# Interface mutations in a nanobody designed against a nucleotidyltransferase domain

The target is a nucleotidyltransferase domain-containing protein from a Phycisphaerales bacterium.

Target sequence: MHPLIAEKLGQIQALCRRHAVARLWLIGSGAEGSSFDPSRSDVDFVVEFLPEAMSMPRHPYFDLLAEFERLLGRKVDLISESAIENRYFRRAVESTKVAVYAAA

Starting nanobody (VHH): QVQLVESGGGLVQAGGSLRLSCVVSGSVFNINYMGWYRQAPGKQRELVAAIFVDGEPFYVDSVKGRFTISKDNAKKTVYLQMNSLKPEDTADYFCNLRGLRRGRSEVWGQGTQVTVSS

Folding the sequences together gives this model.
């Protein structure tokens, strides 16, 4: 995990709690760390929401995305875990995947 | 090559209803979500509603309770049912397909005009 992301981990976890996140993983260069370029790299997350997200006044996906981008000062890809259907893309995700948050 | 074709726009009286359709052609996989955006004259394009792969919808506050997004996977079609239309809903409506990563596999339709008269 790149230090720029690691230093904000507590705030990332707090956002996950507020937005009904079940699990969050960091993937790609941010998770690997050494290939992350602080001047240009995006941050990539895989997200799974709790069933309670379906009961919220609105689905938390876009609010969470906006708050992550504001917190990290860069573009964020927020990938729904259920959308990972391609075997090769799933394998690439699993090779870098680092757990960031899990609901109690 | 993926293409999105919208239909169903038109002129309608305030309080009326329209159903927009977005037909997807070509080979499509690795979709994060599909959405409807709108752009009124002189305004920025804004998200209206989205539907995730698992069927979960998202709506902006101004349309929640009036608009319903849905999909028919067999027909490769996403719908926007618009009820209780207001003059402020007047805009060009665009279908969008969003791949897993921003800037990759994003596709836009050409748009369909919705005009709501008082």
């Amino acid at each position: 995990m790149h230090p720029l992301i690691a230093e904000k981990l507590g705030q990332i976890q707090a956002l996950c709690r507020r937005h009904a996140v079940a699990r969050l993983w960091l993937i790609g260069s941010g998770a690997e760390g050494s290939s992350f370029d602080p001047s240009r790299s995006d941050v990539d997350f895989v997200v799974e929401f709790l069933p309670e997200a379906m009961s919220m006044p609105r689905h938390p996906y876009f609010d969470l995305l906006a708050e992550f981008e504001r917190l990290l000062g860069r573009k964020v890809d927020l990938i729904s875990e259920s959308a990972i259907e391609n075997r090769y893309f799933r394998r690439a995700v699993e090779s870098t995947k680092v757990a960031v948050y899990a609901a109690a | 090559q993926v293409q999105l074709v919208e239909s169903g726009g038109g002129l309608v009286q305030a309080g009326g209803s329209l159903r927009l359709s977005c037909v997807v052609s070509g080979s499509v996989f690795n979709i994060n979500y599909m959405g409807w955006y709108r752009q009124a004259p002189g305004k920025q394009r804004e998200l209206v509603a989205a539907i995730f792969v698992d069927g979960e919808p998202f709506y902006v506050d101004s349309v929640k309770g009036r608009f319903t997004i849905s999909k028919d996977n067999a027909k490769k079609t996403v719908y926007l049912q618009m009820n209780s239309l207001k003059p402020e809903d007047t805009a060009d409506y665009f279908c969008n397909l969003r791949g897993l990563r921003r800037g990759r596999s994003e596709v836009w339709g050409q748009g369909t005009q919705v005009t709501v008269s008082s």

The site spans a helical aromatic patch (target Y61 and F62), the loop before it (P57 to H59), a strand (D77 to S80) and the helix and loop residues that follow (S82 to F89). Both chains are numbered sequentially, without an antibody numbering scheme. All mutations are in the binder.

Structures and binding outcomes alike are computed, and none is measured. Each variant is compared with the parent, the best design up to that point, and its mutations carry forward only if it becomes the new parent.

## The aromatic patch and its neighbours

Carrying N30T and Y33I in CDR1, the binder is predicted to bind less well than the parent. Binder residue 30 remains peripheral, and I33 meets target Y61 and F62 as the tyrosine did. Salt bridges elsewhere, to target R58 and E69, disappear along with a hydrogen bond to D77, suggesting a disturbance beyond the mutated positions.

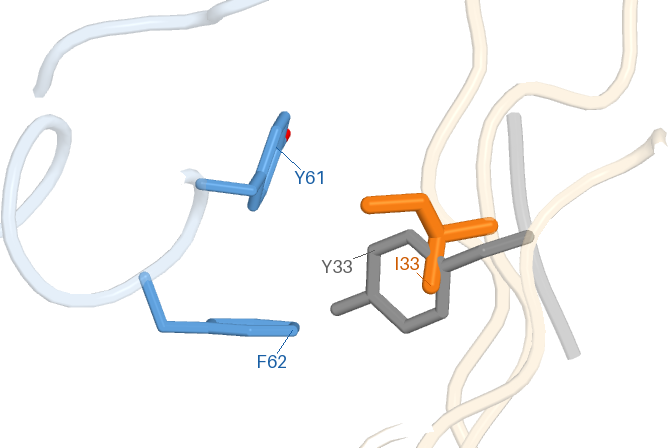
Y33I beside target Y61 and F62, with the old side chain gray, the new one orange and target residues blue. Dashes in these pictures mark polar contacts in a single prediction; the text follows the consensus of the predictions, so the two can differ.

Per the model, F52S with Y59N in CDR2 probably lowers affinity sharply, and no reliable complex emerges. Binder F52 lies against target H59, Y61 and F62, whereas binder Y59 only grazes target R58. Replacing a broad hydrophobic ring with a small polar group is the likelier cause.

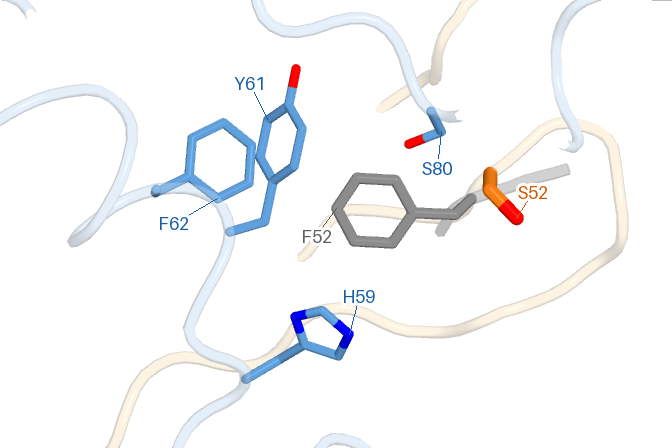
F52S with target H59, Y61, F62 and S80.

V53S and F58Y in CDR2 are predicted to make the binder stick more tightly, and this variant becomes the parent. Binder S53 keeps valine's contact with target A83 and adds hydrogen bonds to S82 and the A83 backbone. Binder Y58 preserves the ring's contacts with target R58, H59 and F62, while binder N30 gains hydrogen bonds to the target E85 and N86 backbone. The added polar contacts plausibly explain the gain.

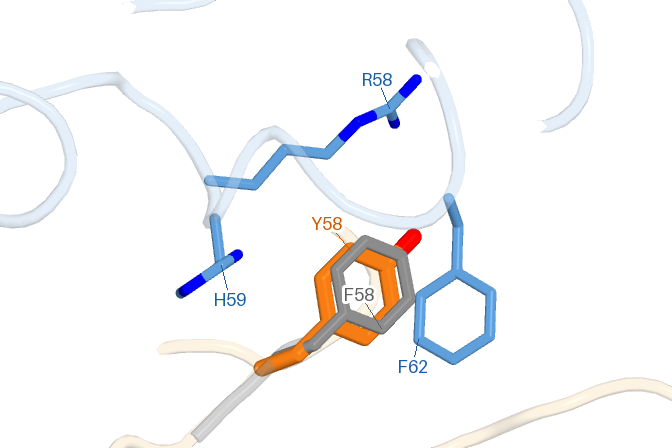
F58Y with target R58, H59 and F62.

Swapping in N32K, Y33T, F52N and S53A gives a far weaker predicted binder with no dependable placement. In the parent, binder N32 hydrogen-bonds to target Y61, S80 and the strand backbone. This variant removes that amide, two rings from the aromatic patch and the new serine hydroxyl, so no single cause stands out.

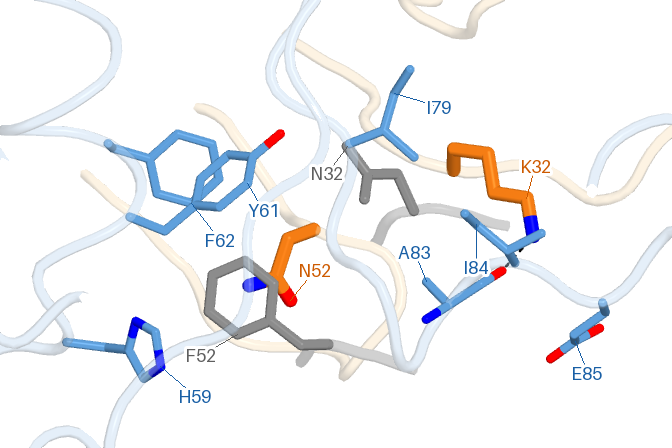
N32K and F52N with target H59, Y61, F62, I79 and A83 to E85.

## The H59 loop and the CDR1 contacts

With E56Q and P57L in CDR2, predicted binding is greatly impaired. Binder Q56 keeps glutamate's contact with target M54 and adds a hydrogen bond to H59, while binder residue 57 stays marginal. These contacts do not explain the decline.

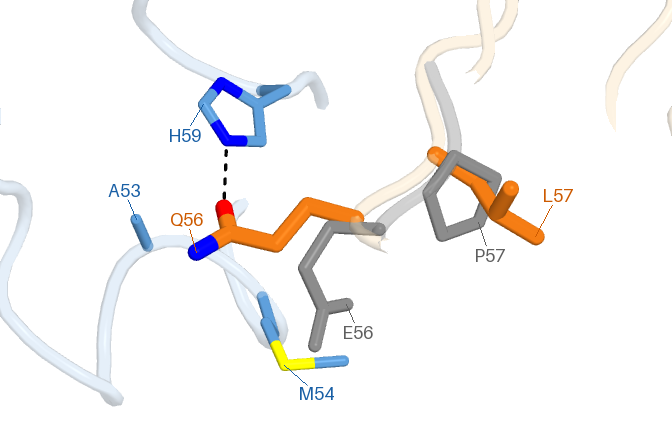
E56Q and P57L with target A53, M54 and H59.

The model indicates that Y33M, E56Y, Y58M and R102Y probably lower affinity greatly, leaving no credible complex. Flexible methionines replace two rings that contact target F62, and a bulky ring replaces the glutamate beside target M54. In CDR3, tyrosine cannot reproduce arginine's salt bridge to target E69. Any of these could contribute.

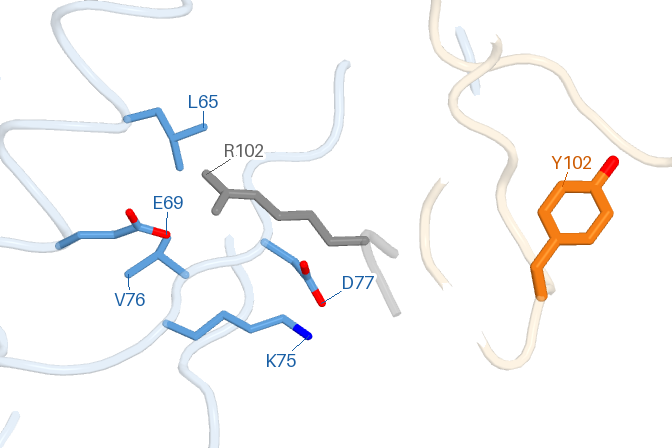
R102Y, laid onto the parent's pose, with target L65, E69 and K75 to D77.

N32L and Y33F are expected to make the binder stick much less tightly, and its position on the target becomes uncertain. Phenylalanine retains the ring that meets target Y61 and F62, but leucine's side chain cannot hydrogen-bond to Y61 or the strand. Losing the amide is therefore the more plausible cause.

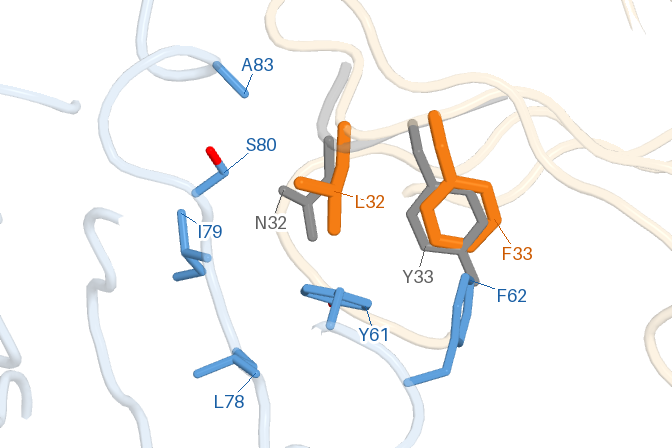
N32L and Y33F with target Y61, F62, L78 to S80 and A83.

Introducing N30D and P57T yields a stronger predicted binder, which becomes the parent. Binder D30 keeps the hydrogen bonds to the target E85 and N86 backbone and sits more fully against E85. A carboxylate is a good acceptor for backbone NH groups, which may suit this loop. Binder T57 only skims target H59, but neighbouring binder E56 now hydrogen-bonds to that histidine.

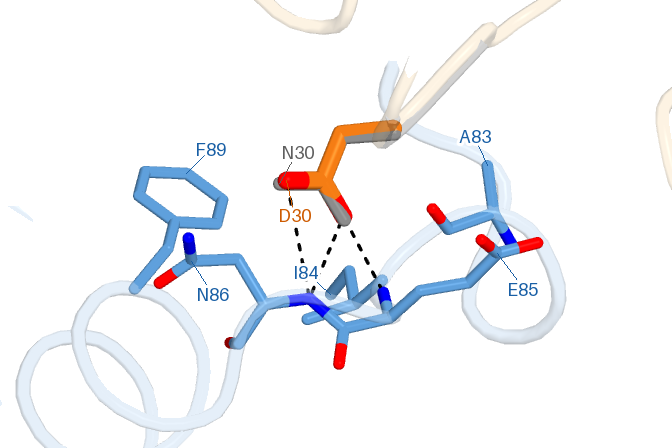
N30D with target A83 to N86 and F89.

Carrying N32F and E56V, the binder is severely impaired in predicted binding and finds no reliable pose. Both mutations replace hydrogen-bonding side chains with hydrocarbon, one at target Y61 and S80, the other at target H59. Phenylalanine may also crowd the strand.

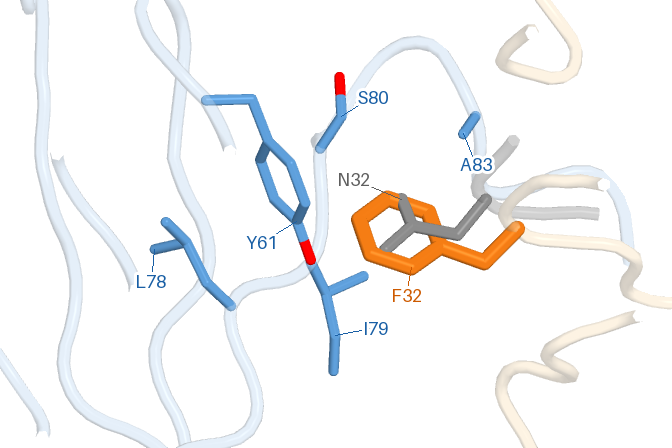
N32F with target Y61, L78 to S80 and A83.

## CDR2, CDR3 and the target strand

According to the model, F52L with R102P probably lowers affinity sharply. Binder L52 reaches the same target residues as phenylalanine. Binder P102 touches target D44 but gives up arginine's contacts with E69, K75 and D77. Binder R98 gains a salt bridge to target D77, which apparently does not offset those losses and the loss of CDR2 hydrogen bonds to target A83 and H59.

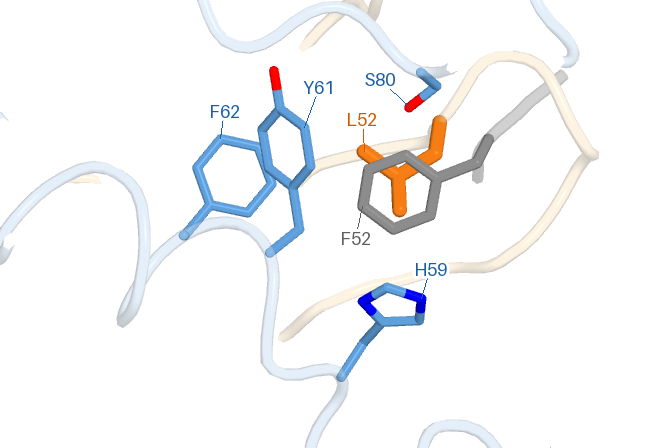
F52L with target H59, Y61, F62 and S80.

D30N and Y58K are predicted to loosen binding greatly, with no trustworthy complex formed. Earlier parents dock with asparagine at binder position 30, so suspicion falls mainly on the lysine. It removes a ring from target F62 and brings positive charge near target R58.

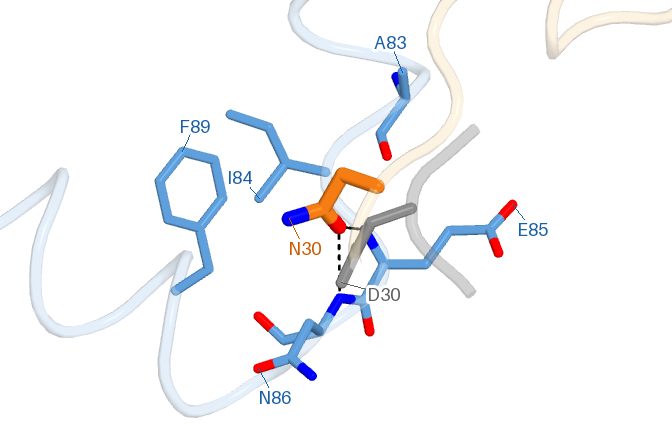
D30N with target A83 to N86 and F89.

With A50T and R102S swapped in, the modelled binder ends up far weaker and lacks a dependable pose. Binder A50 sits against target F62, where branched threonine may not fit. Serine at 102 is uncharged and too short to replace arginine's link to target E69. The two effects cannot be separated.

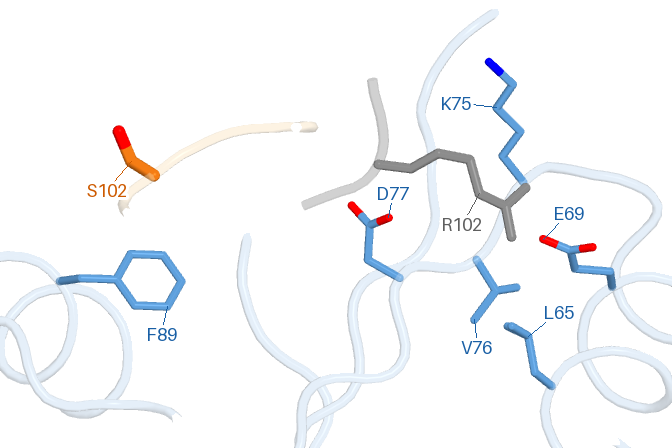
R102S, laid onto the parent's pose, with target L65, E69, K75 to D77 and F89.

Carrying N32Q, F52L, E56G and R102P, the binder improves in predicted binding and becomes the parent. Binder Q32 rests against target Y61 and hydrogen-bonds to the S80 side chain and backbone. L52 still covers the aromatic patch, while P102 makes no lasting contact. With the side chain at binder position 56 gone, binder D54 meets target M54 and hydrogen-bonds to H59, and binder T57 forms a backbone hydrogen bond with H59.

Since F52L and R102P without the other two fare badly on the same parent, N32Q, E56G or both account for the reversal. Glycine may let CDR2 settle differently against the target loop.

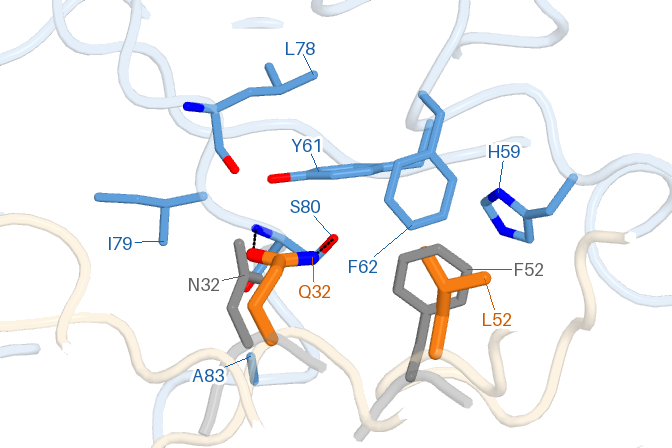
N32Q and F52L with target H59, Y61, F62, L78 to S80 and A83.

Per the model, L100A and S105G in CDR3 probably boost affinity, and this variant becomes the parent. Alanine gives up most of leucine's contact with target I79, A83, I84 and F89, and binder residue 105 stays clear of the target. However, binder P102 now meets target D44 and I79, and binder D30 reaches target F89. A smaller side chain or a more flexible loop may allow these residues closer.

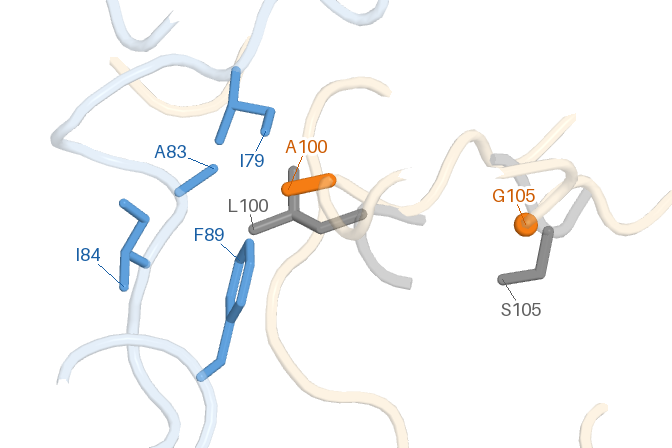
L100A and S105G with target I79, A83, I84 and F89.

## The two flanks of the site

D30S and L52I are predicted to make the binder stick far less tightly. Binder S30 loses the hydrogen bonds to target E85 and N86, although I52 retains leucine's partners. The pose shifts: binder F29 takes over the loop hydrogen bonds, while binder Y33, L47 and S53 lose contacts with target Y61, F62 and S82, respectively. Holding the loop this way may pull the binder away from the aromatic patch.

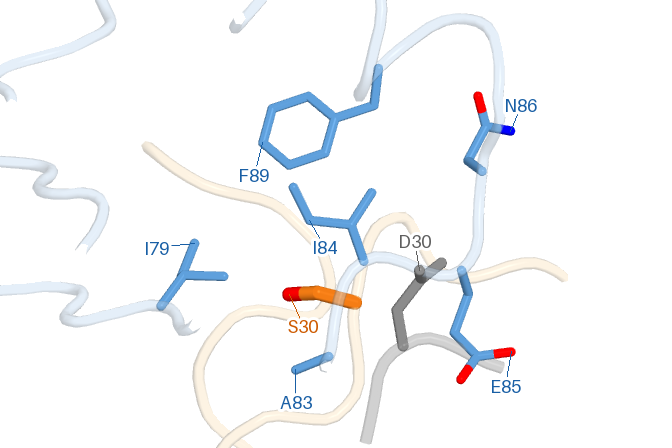
D30S with target I79, A83 to N86 and F89.

Swapping in Y58V and Y59E produces a weaker predicted binder. Binder V58 still touches target R58 and F62 and adds H59, but offers less surface than a ring. Binder E59 drops tyrosine's faint contact with the target loop, and binder L52 loses target F62. Thinner coverage of F62 is a plausible explanation.

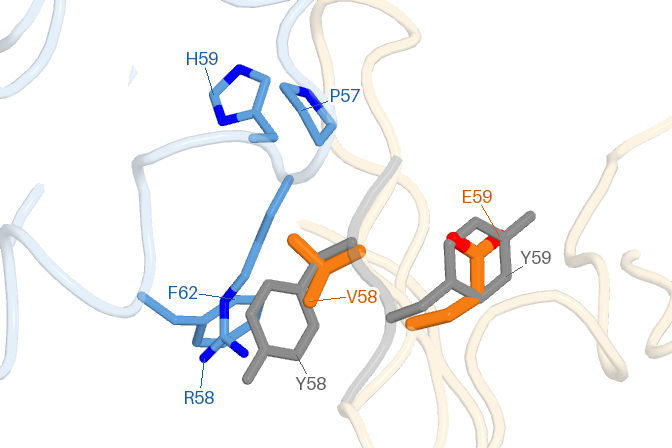
Y58V and Y59E with target P57, R58, H59 and F62.

With D30M and G56T, predicted binding falls far below the parent's. Binder M30 lies against target I84 and F89 but forfeits the hydrogen bonds to the loop backbone. Binder T56 touches target H59, while binder S53 loses target S82 and A83. New hydrogen bonds to the backbone of target P57 and V76 apparently do not compensate.

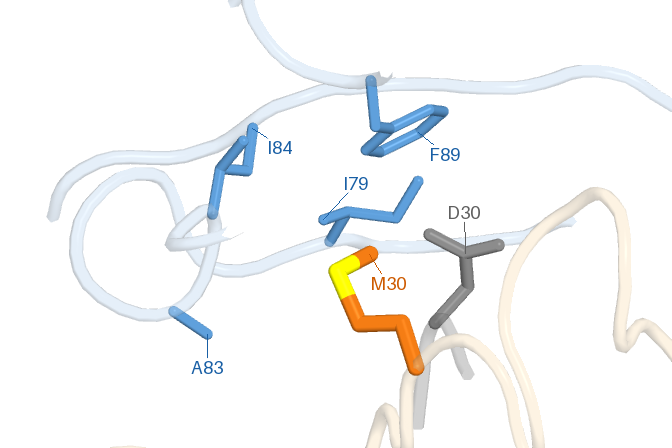
D30M, with the parent laid onto the variant's pose, beside target I79, A83, I84 and F89.

The model suggests that Q32R with R101L probably lowers affinity greatly. Binder R32 abandons target Y61 and S80 for I79 and a salt bridge with D77. In CDR3, L101 keeps arginine's contact with target F89 but loses N86. The salt bridge seems a poor exchange for the amide's hydrogen bonds.

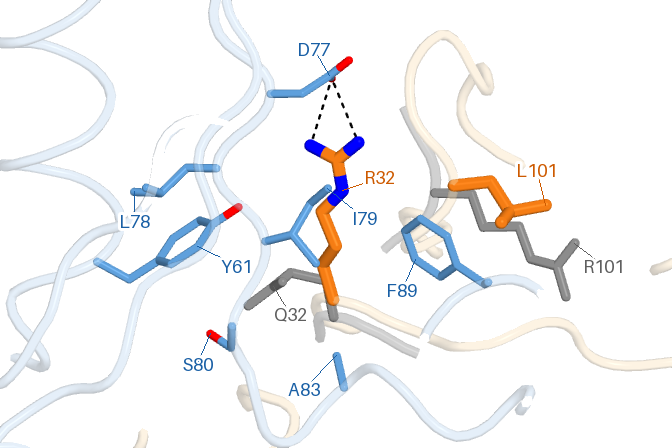
Q32R and R101L with target Y61, D77 to S80, A83 and F89.

S53G, D54N, G103A and R104Y are expected to make the binder stick much less tightly. Binder G53 releases target S82 and A83, N54 loses the hydrogen bond to target H59, and A103 loses the backbone hydrogen bond to target D77. Binder residue 104 has no steady contact either way. These losses across CDR2 and CDR3 probably add up.

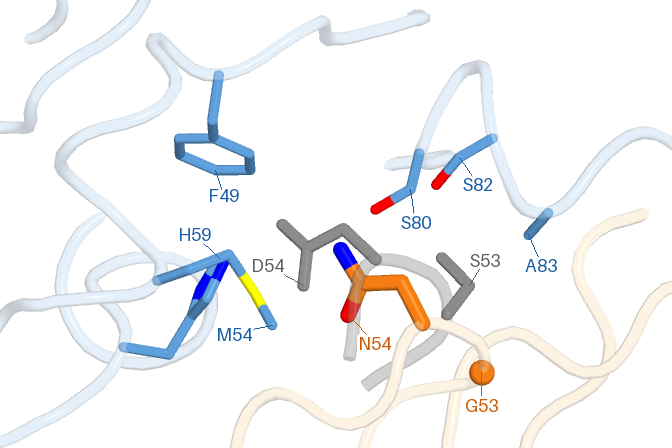
D54N and S53G with target F49, M54, H59, S80, S82 and A83.

## The final interface

The best design carries N30D, N32Q, F52L, V53S, E56G, P57T, F58Y, L100A, R102P and S105G. Its predicted binding is far better than that of the starting nanobody, and its interface is modelled with confidence.

Final sequence: QVQLVESGGGLVQAGGSLRLSCVVSGSVFDIQYMGWYRQAPGKQRELVAAILSDGGTYYVDSVKGRFTISKDNAKKTVYLQMNSLKPEDTADYFCNLRGARPGRGEVWGQGTQVTVSS

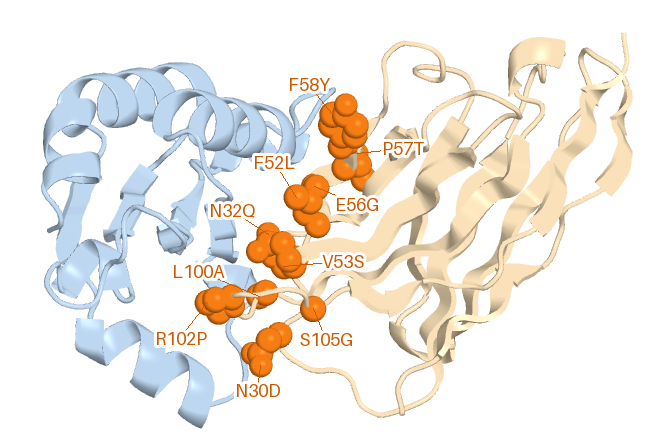
The final complex, with the target pale blue, the binder pale orange and side chains that differ from the start as orange spheres.

The predictions favor a hydrophobic cover over target Y61 and F62, supplied by binder Y33, L47, A50, L52 and Y58. They prefer rings at 33 and 58, and leucine or phenylalanine at 52 depending on the surrounding mutations.

Around this cover they favor precise hydrogen bonding: an amide at binder position 32 for target S80, aspartate at 30 for the E85 and N86 backbone, serine at 53 for S82, and aspartate at 54 for H59. Glycine at 56 and alanine at 100 appear to leave room for neighbouring contacts. Binder D61 and R98 form salt bridges with target R58 and D77, and binder P102 lies against target I79 and F89, although this proline is favorable only in combination.

Variants with hydrophobic or positive residues at binder position 32, small polar residues at 52, or no ring at 33 or 58 all fare worse in the predictions. Because every variant combines mutations, these preferences are inferences from the series and not isolated effects.